Fitting a minibinder to a GntR family regulator

The surface this binder covers is almost entirely helical, a stretch of hydrophobic side chains flanked by charged and polar ones. It belongs to a GntR family transcriptional regulator from Campylobacterales. All structures and binding outcomes here come from computation, and none has been measured.

Target sequence: MSKTSQKISSDRIYEYIIDAIKQGKLKSNDRIKEQHLAEEMGLSRTPVREALGILLNEGILIQDGKNGLIVAGLDLVSITKLYEMRELLESEAARLAVQYASKAEIEILINIVESQRNIKDTDIVALRAHNVLFHQTLYHYSNNHYLYKIMQNFEKTLILLGESTLAKTSRPKESYNEHLELVNAIKEKDAKKAADLARFHIHQAYKIRLERILNN

Starting binder sequence: STAEEEFEVMRRIGRDLRPKALESEGEAALEGAAPVDQLADVEEVERALDEREEEARRNGNYGFYYDN

Predicted structure:
Amino acid sequence: MSKTSQKISSDRIYEYIIDAIKQGKLKSNDRIKEQHLAEEMGLSRTPVREALGILLNEGILIQDGKNGLIVAGLDLVSITKLYEMRELLESEAARLAVQYASKAEIEILINIVESQRNIKDTDIVALRAHNVLFHQTLYHYSNNHYLYKIMQNFEKTLILLGESTLAKTSRPKESYNEHLELVNAIKEKDAKKAADLARFHIHQAYKIRLERILNN
Amino acid sequence: STAEEEFEVMRRIGRDLRPKALESEGEAALEGAAPVDQLADVEEVERALDEREEEARRNGNYGFYYDN
């Protein structure tokens, strides 16, 4: 198998594992068996080993001497600490957006929020993409490049959270209303309200993460 | 892949912003207000999306990992 063909196969295996984690098909502590994966995907073991090695190096998979190669996860303490920082930073992003976002930028945020009405509540992939676009745009309008970079640095850690909170049946509508109240507070130039609403919004996601751990 | 679907959704939303930006600028002009360059801001959103997609392709890590 050529290096180009092996890289393509390795990339497919990497994406397969990431997608399975995002969809909740692979959960924290699930065992990954090299041979089973190779058979399932109809690939040789070499590109499988390469992909698993990359995932191991990135911390998405870990070696557990008792259970072999397993999907990494965050424990309750780590999730709580992560969300303490996310609530703070999201709150600050909203406060800064009140200060720095132009009228045109605020209208873009509102239009992004309203576009969720065109997405079915069962289309979790599209809902997740919409949520990413909204938050990335909000961070951009906070006018603080370091805040933006800090939020991007969480990306690999965030994959360890597993399935999107938007997969909970009630959450897409709740998230929409939370986003709408947030952008309206920004439009009203109410910095404290915007900050409080952003913190509340992230806290609701934290509660869903806790609920999944405690009910698992 | 899920990542390709996610980028396509984001690009579709970005494309839908352009007609609204044009409409908003026209409303400001009719009201006598100074024009707001909403189109430049839409182009910046589009550029940021393109950069994120290209970075994901270069690194072999296709997609955004952010979630609430």

The 68-residue binder meets the target mainly through two helices and a tail. Its first helix lays V9, M10 and I13 across a patch formed by target A126, A129, H130, V132 and L133, while binder E6 pairs with target K22 and R128. Its second helix runs past target I108 and H140, and its C-terminal loop reaches toward target Y83, R86 and R209. Each mutant is made from, and compared with, the best design so far, called the baseline. Changes always refer to binder residues.

1. Problem: What does I13T, in the first helix, do to the complex? Solution: It is predicted to destabilize it greatly. In the baseline, I13 rests against target H130 and L133. Threonine is smaller and more polar, so it probably covers that patch poorly, although the mutant cannot be placed reliably enough to read its contacts. The baseline stays.

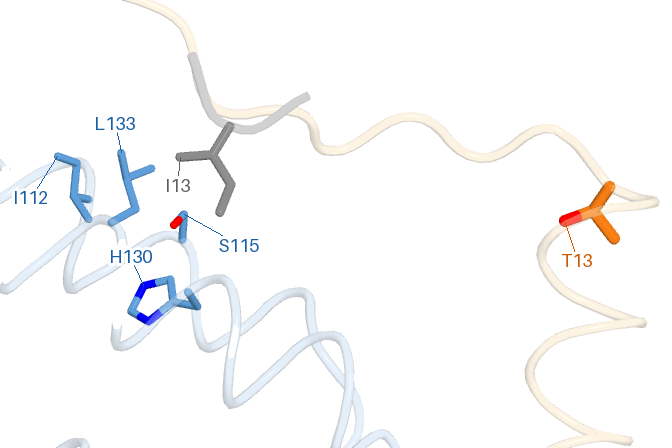
I13T laid onto the baseline pose, with the old side chain in gray, the new one in orange, and target I112, S115, H130 and L133 in blue. Only one of the repeated predictions is pictured each time, with dashes for its possible hydrogen bonds; the text counts only contacts that most of the models share.

2. Problem: How does V45L, in the second helix, fare? Solution: Strong destabilization is predicted, and valine stays. V45 only grazes target L133, T137 and Y141. Leucine reaches farther and branches differently, but the model settles on no trustworthy arrangement for this mutant, so contacts cannot explain the loss.

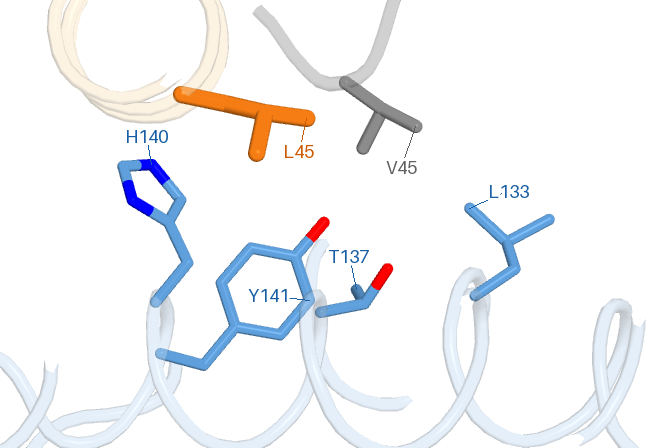
V45L overlaid on the baseline pose, beside target L133, T137, H140 and Y141.

3. Problem: What follows from F64Q in the tail? Solution: The change is predicted to destabilize the complex and is dropped. The F64 ring lies against target V132, while its backbone hydrogen-bonds to target K22 and R128. Where the mutant sits is uncertain, but a polar amide is plausibly a poor substitute for a hydrophobic ring.

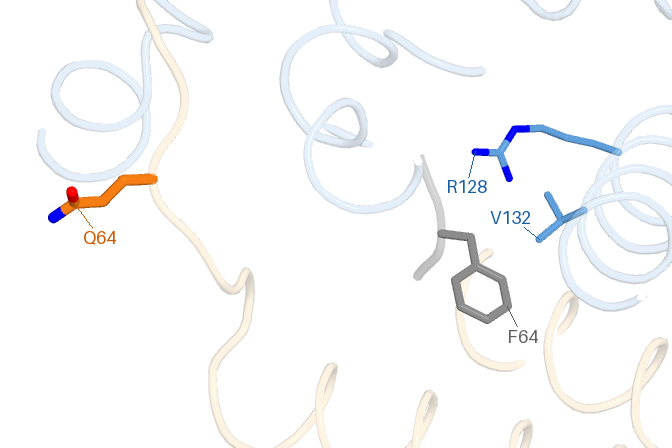
F64Q superimposed on the baseline pose, with target R128 and V132.

4. Problem: What if L17K in the first helix is combined with F64L in the tail? Solution: The pair is predicted to destabilize the complex severely, so neither is kept. L17 originally touches target N111 and I112, and F64 touches target V132. A charge beside that isoleucine may be costly, but with two changes and no dependable pose, the blame cannot be assigned.

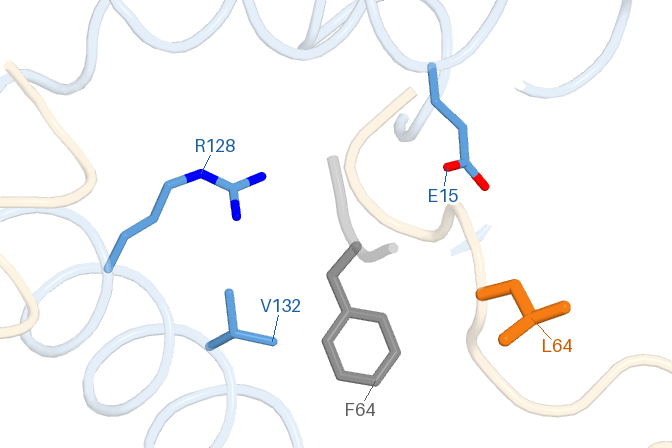
F64L laid onto the baseline pose, near target E15, R128 and V132.

5. Problem: How does the complex respond to G14I in the first helix? Solution: A large stabilization is predicted, and this mutant becomes the baseline. Glycine makes no lasting contact with the target, whereas isoleucine joins binder M10 and I13 around target L133. It probably fills a hydrophobic gap, and replacing a flexible glycine may also steady the helix. Elsewhere, binder L49 leaves target L133 and binder Y66 meets target M151.

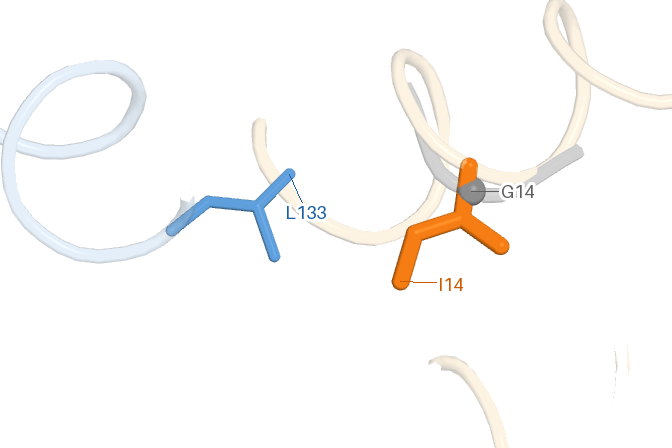
G14I next to target L133.

6. Problem: With I14 in place, what does V45L do? Solution: It is now predicted to stabilize the complex and is carried forward. Valine merely brushes target I108, L133, T137 and Y141, while the longer leucine settles against T137. The same change scores very poorly in mutant 2, and the two backgrounds differ only by G14I. Perhaps I14 seats the helices in a way that gives leucine room.

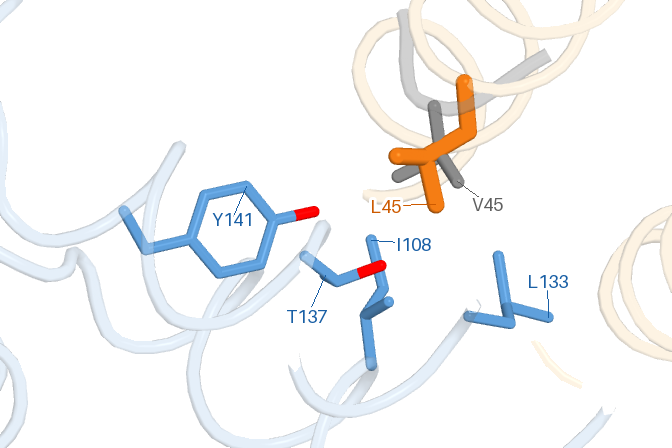
V45L among target I108, L133, T137 and Y141.

7. Problem: What comes of M10L in the first helix together with R58Y in the second? Solution: They are predicted to destabilize the complex sharply, and both are discarded. M10 spans target A129, V132 and L133, but leucine loses V132. Position 58 has no stable target contact as either residue. The shorter reach of leucine is a likely cause, though it is not tested alone, and new contacts elsewhere do not make up the loss.

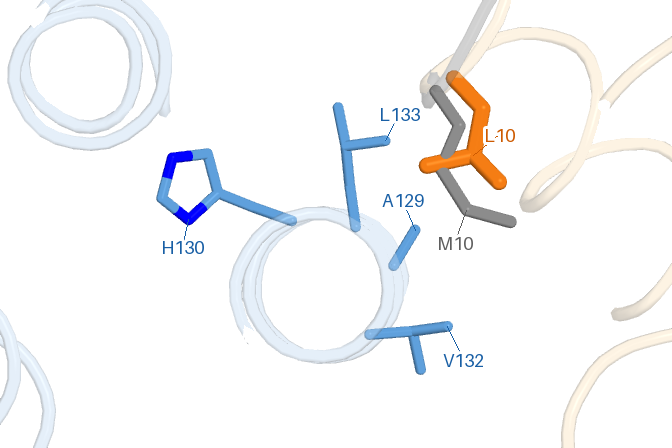
M10L with target A129, H130, V132 and L133.

8. Problem: What is the effect of E6Q in the first helix? Solution: The model predicts a greatly destabilized complex, so E6 stays. Glutamate forms salt bridges with target K22 and R128 and leans on target A129. Glutamine, nearly the same shape but neutral, keeps only the A129 contact. This points to the negative charge as the feature that matters.

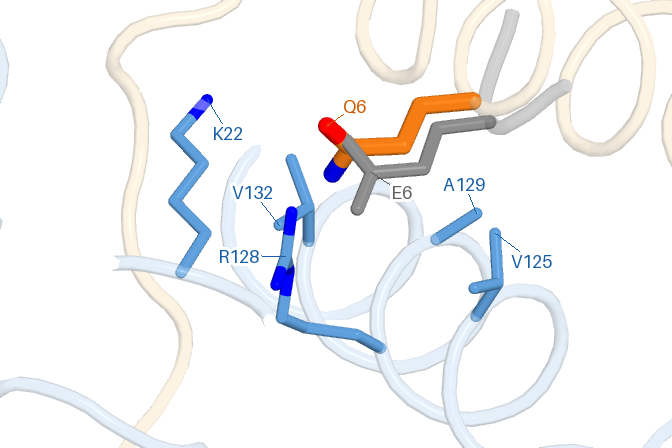
E6Q with target K22, V125, R128, A129 and V132.

9. Problem: How do D37I, in the loop before the second helix, and N68D, at the C-terminus, fare together? Solution: They are predicted to stabilize the complex, and both enter the baseline. Position 37 shifts from skimming target A104 to skimming target E107, I108 and N111. N68 hydrogen-bonds to target R86, N131, H135 and H201, and through its backbone to target Y83. D68 instead makes backbone hydrogen bonds to target Y83, R86 and R209 and rests on target T165 and A205. An acid plausibly suits those arginines, but this mutant cannot divide the credit.

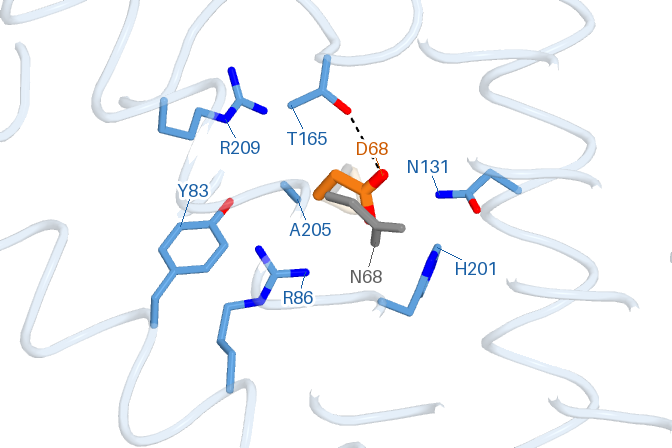
N68D amid target Y83, R86, N131, T165, H201, A205 and R209.

10. Problem: What happens with S1R and D68F, one at each end of the chain? Solution: Destabilization is predicted, and the baseline holds. Either residue at position 1 makes only glancing contact with target E15 and D19. F68 gives up the backbone hydrogen bonds of D68 and lies against target R86, N131, H135 and Y139. The ring's packing may not repay the lost polar contacts, though S1R could contribute too.

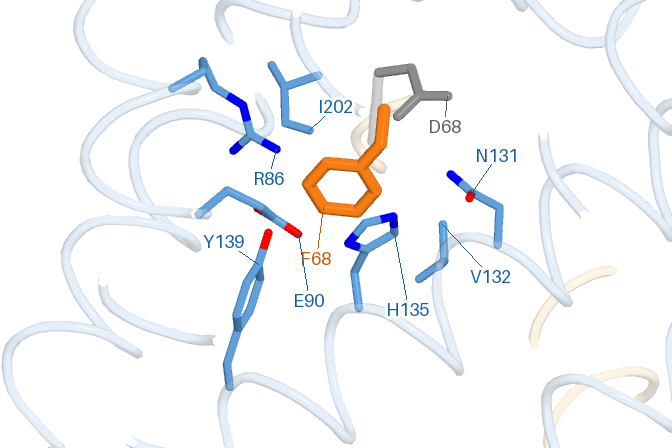
D68F with nearby target residues including R86, N131, H135 and Y139.

11. Problem: Where does M10Y in the first helix, paired with the loop change V36R, lead? Solution: This mutant is predicted to destabilize the complex and is set aside. Tyrosine keeps methionine's partners, target A129, V132 and L133. V36 sits against target E107, whereas arginine only grazes that area. Binder L45 also loses target T137, and binder F64 loses target I18 and I159. Either bulkier residue might be nudging the binder out of position.

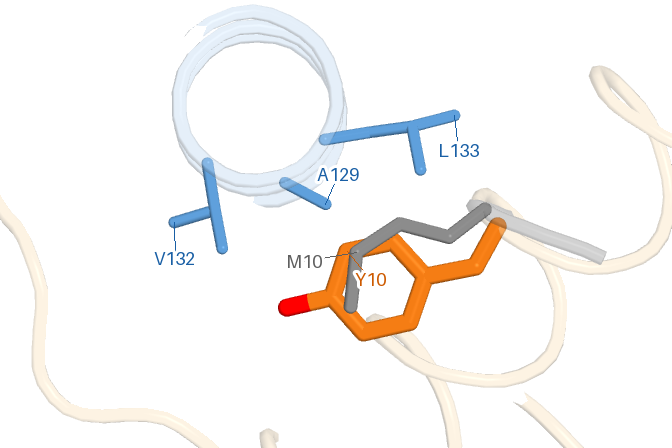
M10Y beside target A129, V132 and L133.

12. Problem: What do I37L in the loop and F64Y in the tail achieve? Solution: Predicted stability is about the same, so the baseline is retained. L37 sits more closely on target E107 and I108 than isoleucine does. In the current baseline, F64 nestles among target Y14, I18, I60, E155, K156 and I159, and tyrosine keeps only I18. The changes may offset each other, or each may matter little.

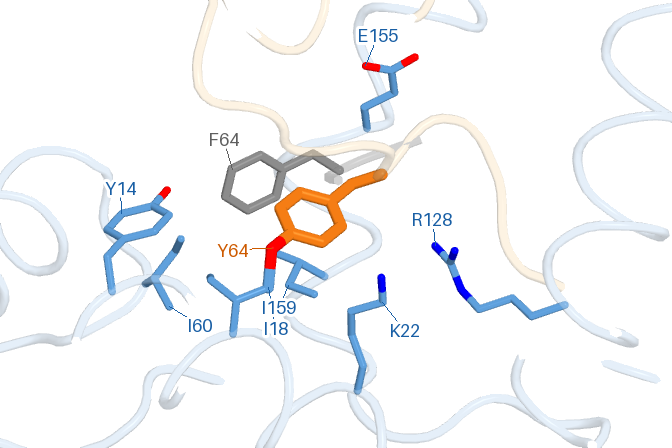
F64Y with target Y14, I18, K22, I60, R128, E155 and I159.

13. Problem: How about T2E in the first helix with D67L in the tail? Solution: The prediction hardly moves, and neither is adopted. Like threonine, E2 contacts target D19, Q23 and V125. It adds a salt bridge to target R128 but brings its charge close to the acidic D19. D67 is only loosely engaged, while L67 meets target Y139 and E155 and hydrogen-bonds through its backbone to target R86. Binder G63 and F64 lose contacts, so gains and losses may cancel.

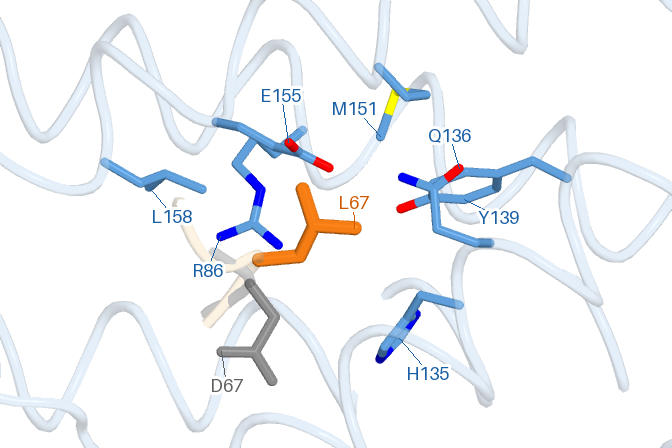
D67L with surrounding target residues including R86, Y139 and E155.

14. Problem: What does the loop change I37S do? Solution: It is predicted to destabilize the complex, so isoleucine remains. I37 lightly touches target E107, I108 and N111, and serine holds no consistent contact. Binder V36 also loses target E107, and binder K20 trades its hydrogen bond to target N111 for simple packing. A larger hydrophobic residue here may help position the loop.

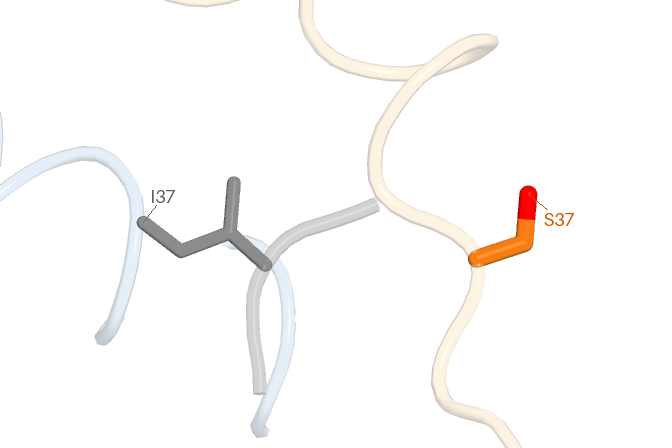
I37S, with the baseline binder laid onto the new pose and no target residue near enough to draw.

15. Problem: What does F64Y do on its own? Solution: It leaves predicted stability essentially unchanged, and F64 stays. Of phenylalanine's partners, tyrosine keeps target E155, while adding target V132 and a hydrogen bond to target Q136. The tail seems to have alternative arrangements of similar worth. Read alongside mutant 12, this also suggests that I37L is roughly neutral.

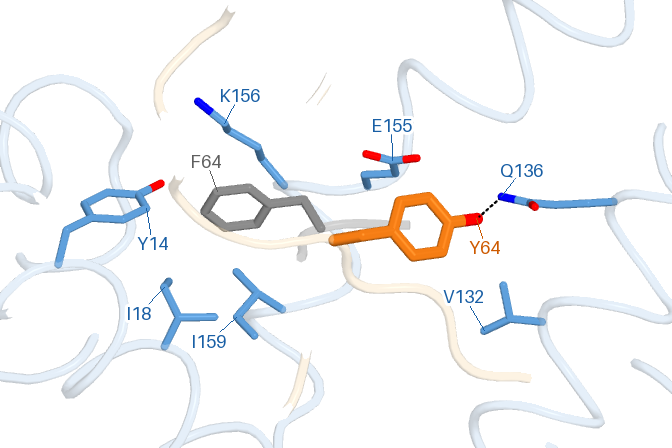
F64Y with target Y14, I18, V132, Q136, E155, K156 and I159.

16. Problem: How does V42M, in the second helix, turn out? Solution: The complex is predicted to be destabilized, and the change is rejected. Valine just reaches target I108, but methionine finds no regular partner despite its length. Nearby, binder Q38 loses target A104 and binder D41 loses target I108. The longer side chain may disturb how the start of this helix sits.

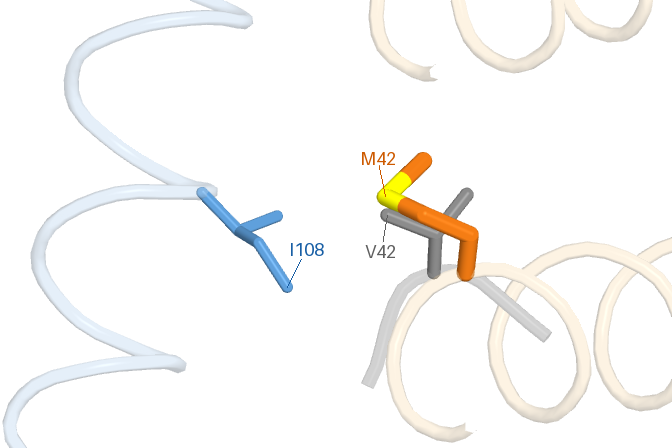
V42M and target I108.

17. Problem: What results from I13K in the first helix? Solution: Lysine is predicted to destabilize the complex, leaving the baseline as it is. It keeps isoleucine's contact with target L133 but loses target H130, reaching instead to target I119 and S115 and hydrogen-bonding to the latter's backbone. Tail contacts shift too. Together with I13T, this suggests that the site prefers a fully hydrophobic side chain, even over a new hydrogen bond.

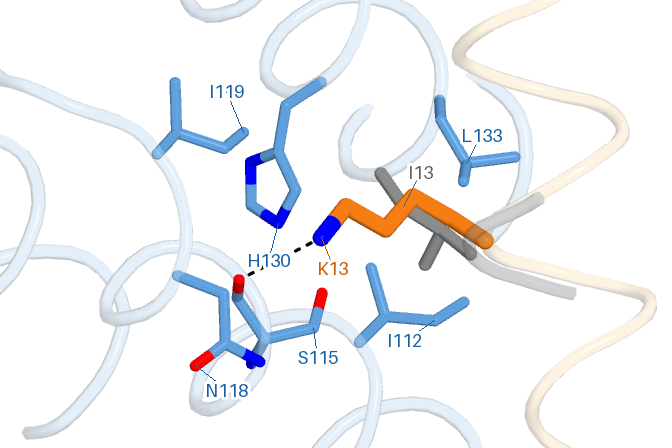
I13K among target I112, S115, N118, I119, H130 and L133.

18. Problem: What does F64I do in the tail? Solution: It is predicted neither to stabilize nor to destabilize the complex appreciably, so F64 is kept. Isoleucine leaves the ring's site around target I18 and I159 for target V132, with backbone hydrogen bonds to target K22 and R128. Binder Y66 gains contacts with target E90, R128 and L158. An aromatic ring appears dispensable, perhaps because the tail can rearrange.

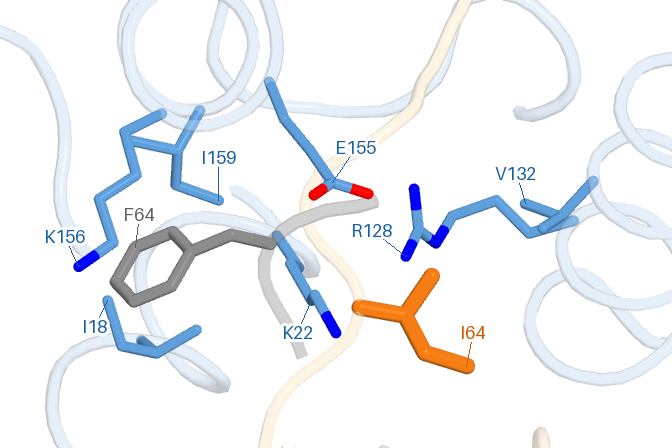
F64I with target I18, K22, R128, V132, E155, K156 and I159.

The best design overall is mutant 9, which carries G14I, V45L, D37I and N68D. Its interface is modelled with confidence, and its complex is predicted to be far more stable than that of the starting binder.

Final binder sequence: STAEEEFEVMRRIIRDLRPKALESEGEAALEGAAPVIQLADVEELERALDEREEEARRNGNYGFYYDD

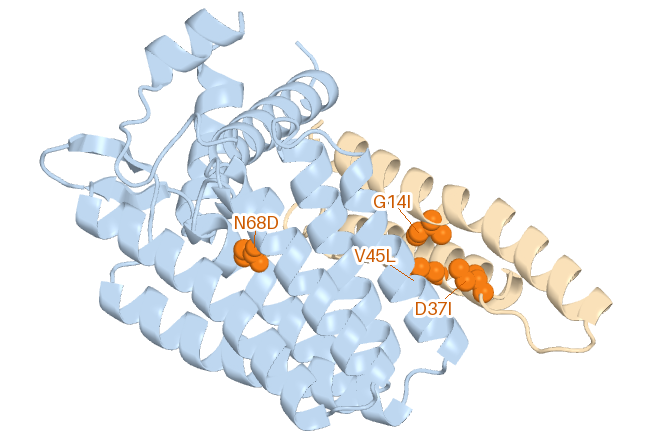
The whole final complex, with the target in pale blue, the binder in pale orange and the side chains that differ from the start as orange spheres.

What does this target want from a binder? Above all, the predictions favor a first helix that surrounds target L133 with hydrophobic side chains, including isoleucine at binder positions 13 and 14, and that offers E6 to target K22 and R128. They disfavor a neutral amide at 6, a polar or charged residue at 13 and glycine at 14. Methionine is the best-supported choice at 10, though its replacements appear only in double mutants.

Along the binder's second helix and the loop before it, the predictions favor isoleucine or leucine over serine at 37, valine over methionine at 42, and leucine at 45 provided I14 is present. In the tail, phenylalanine, tyrosine and isoleucine serve about equally at 64, while glutamine is disfavored in the starting background. Aspartate is the preferred residue at 68, near target R86 and R209, and phenylalanine there is best avoided, although both conclusions rest on paired changes.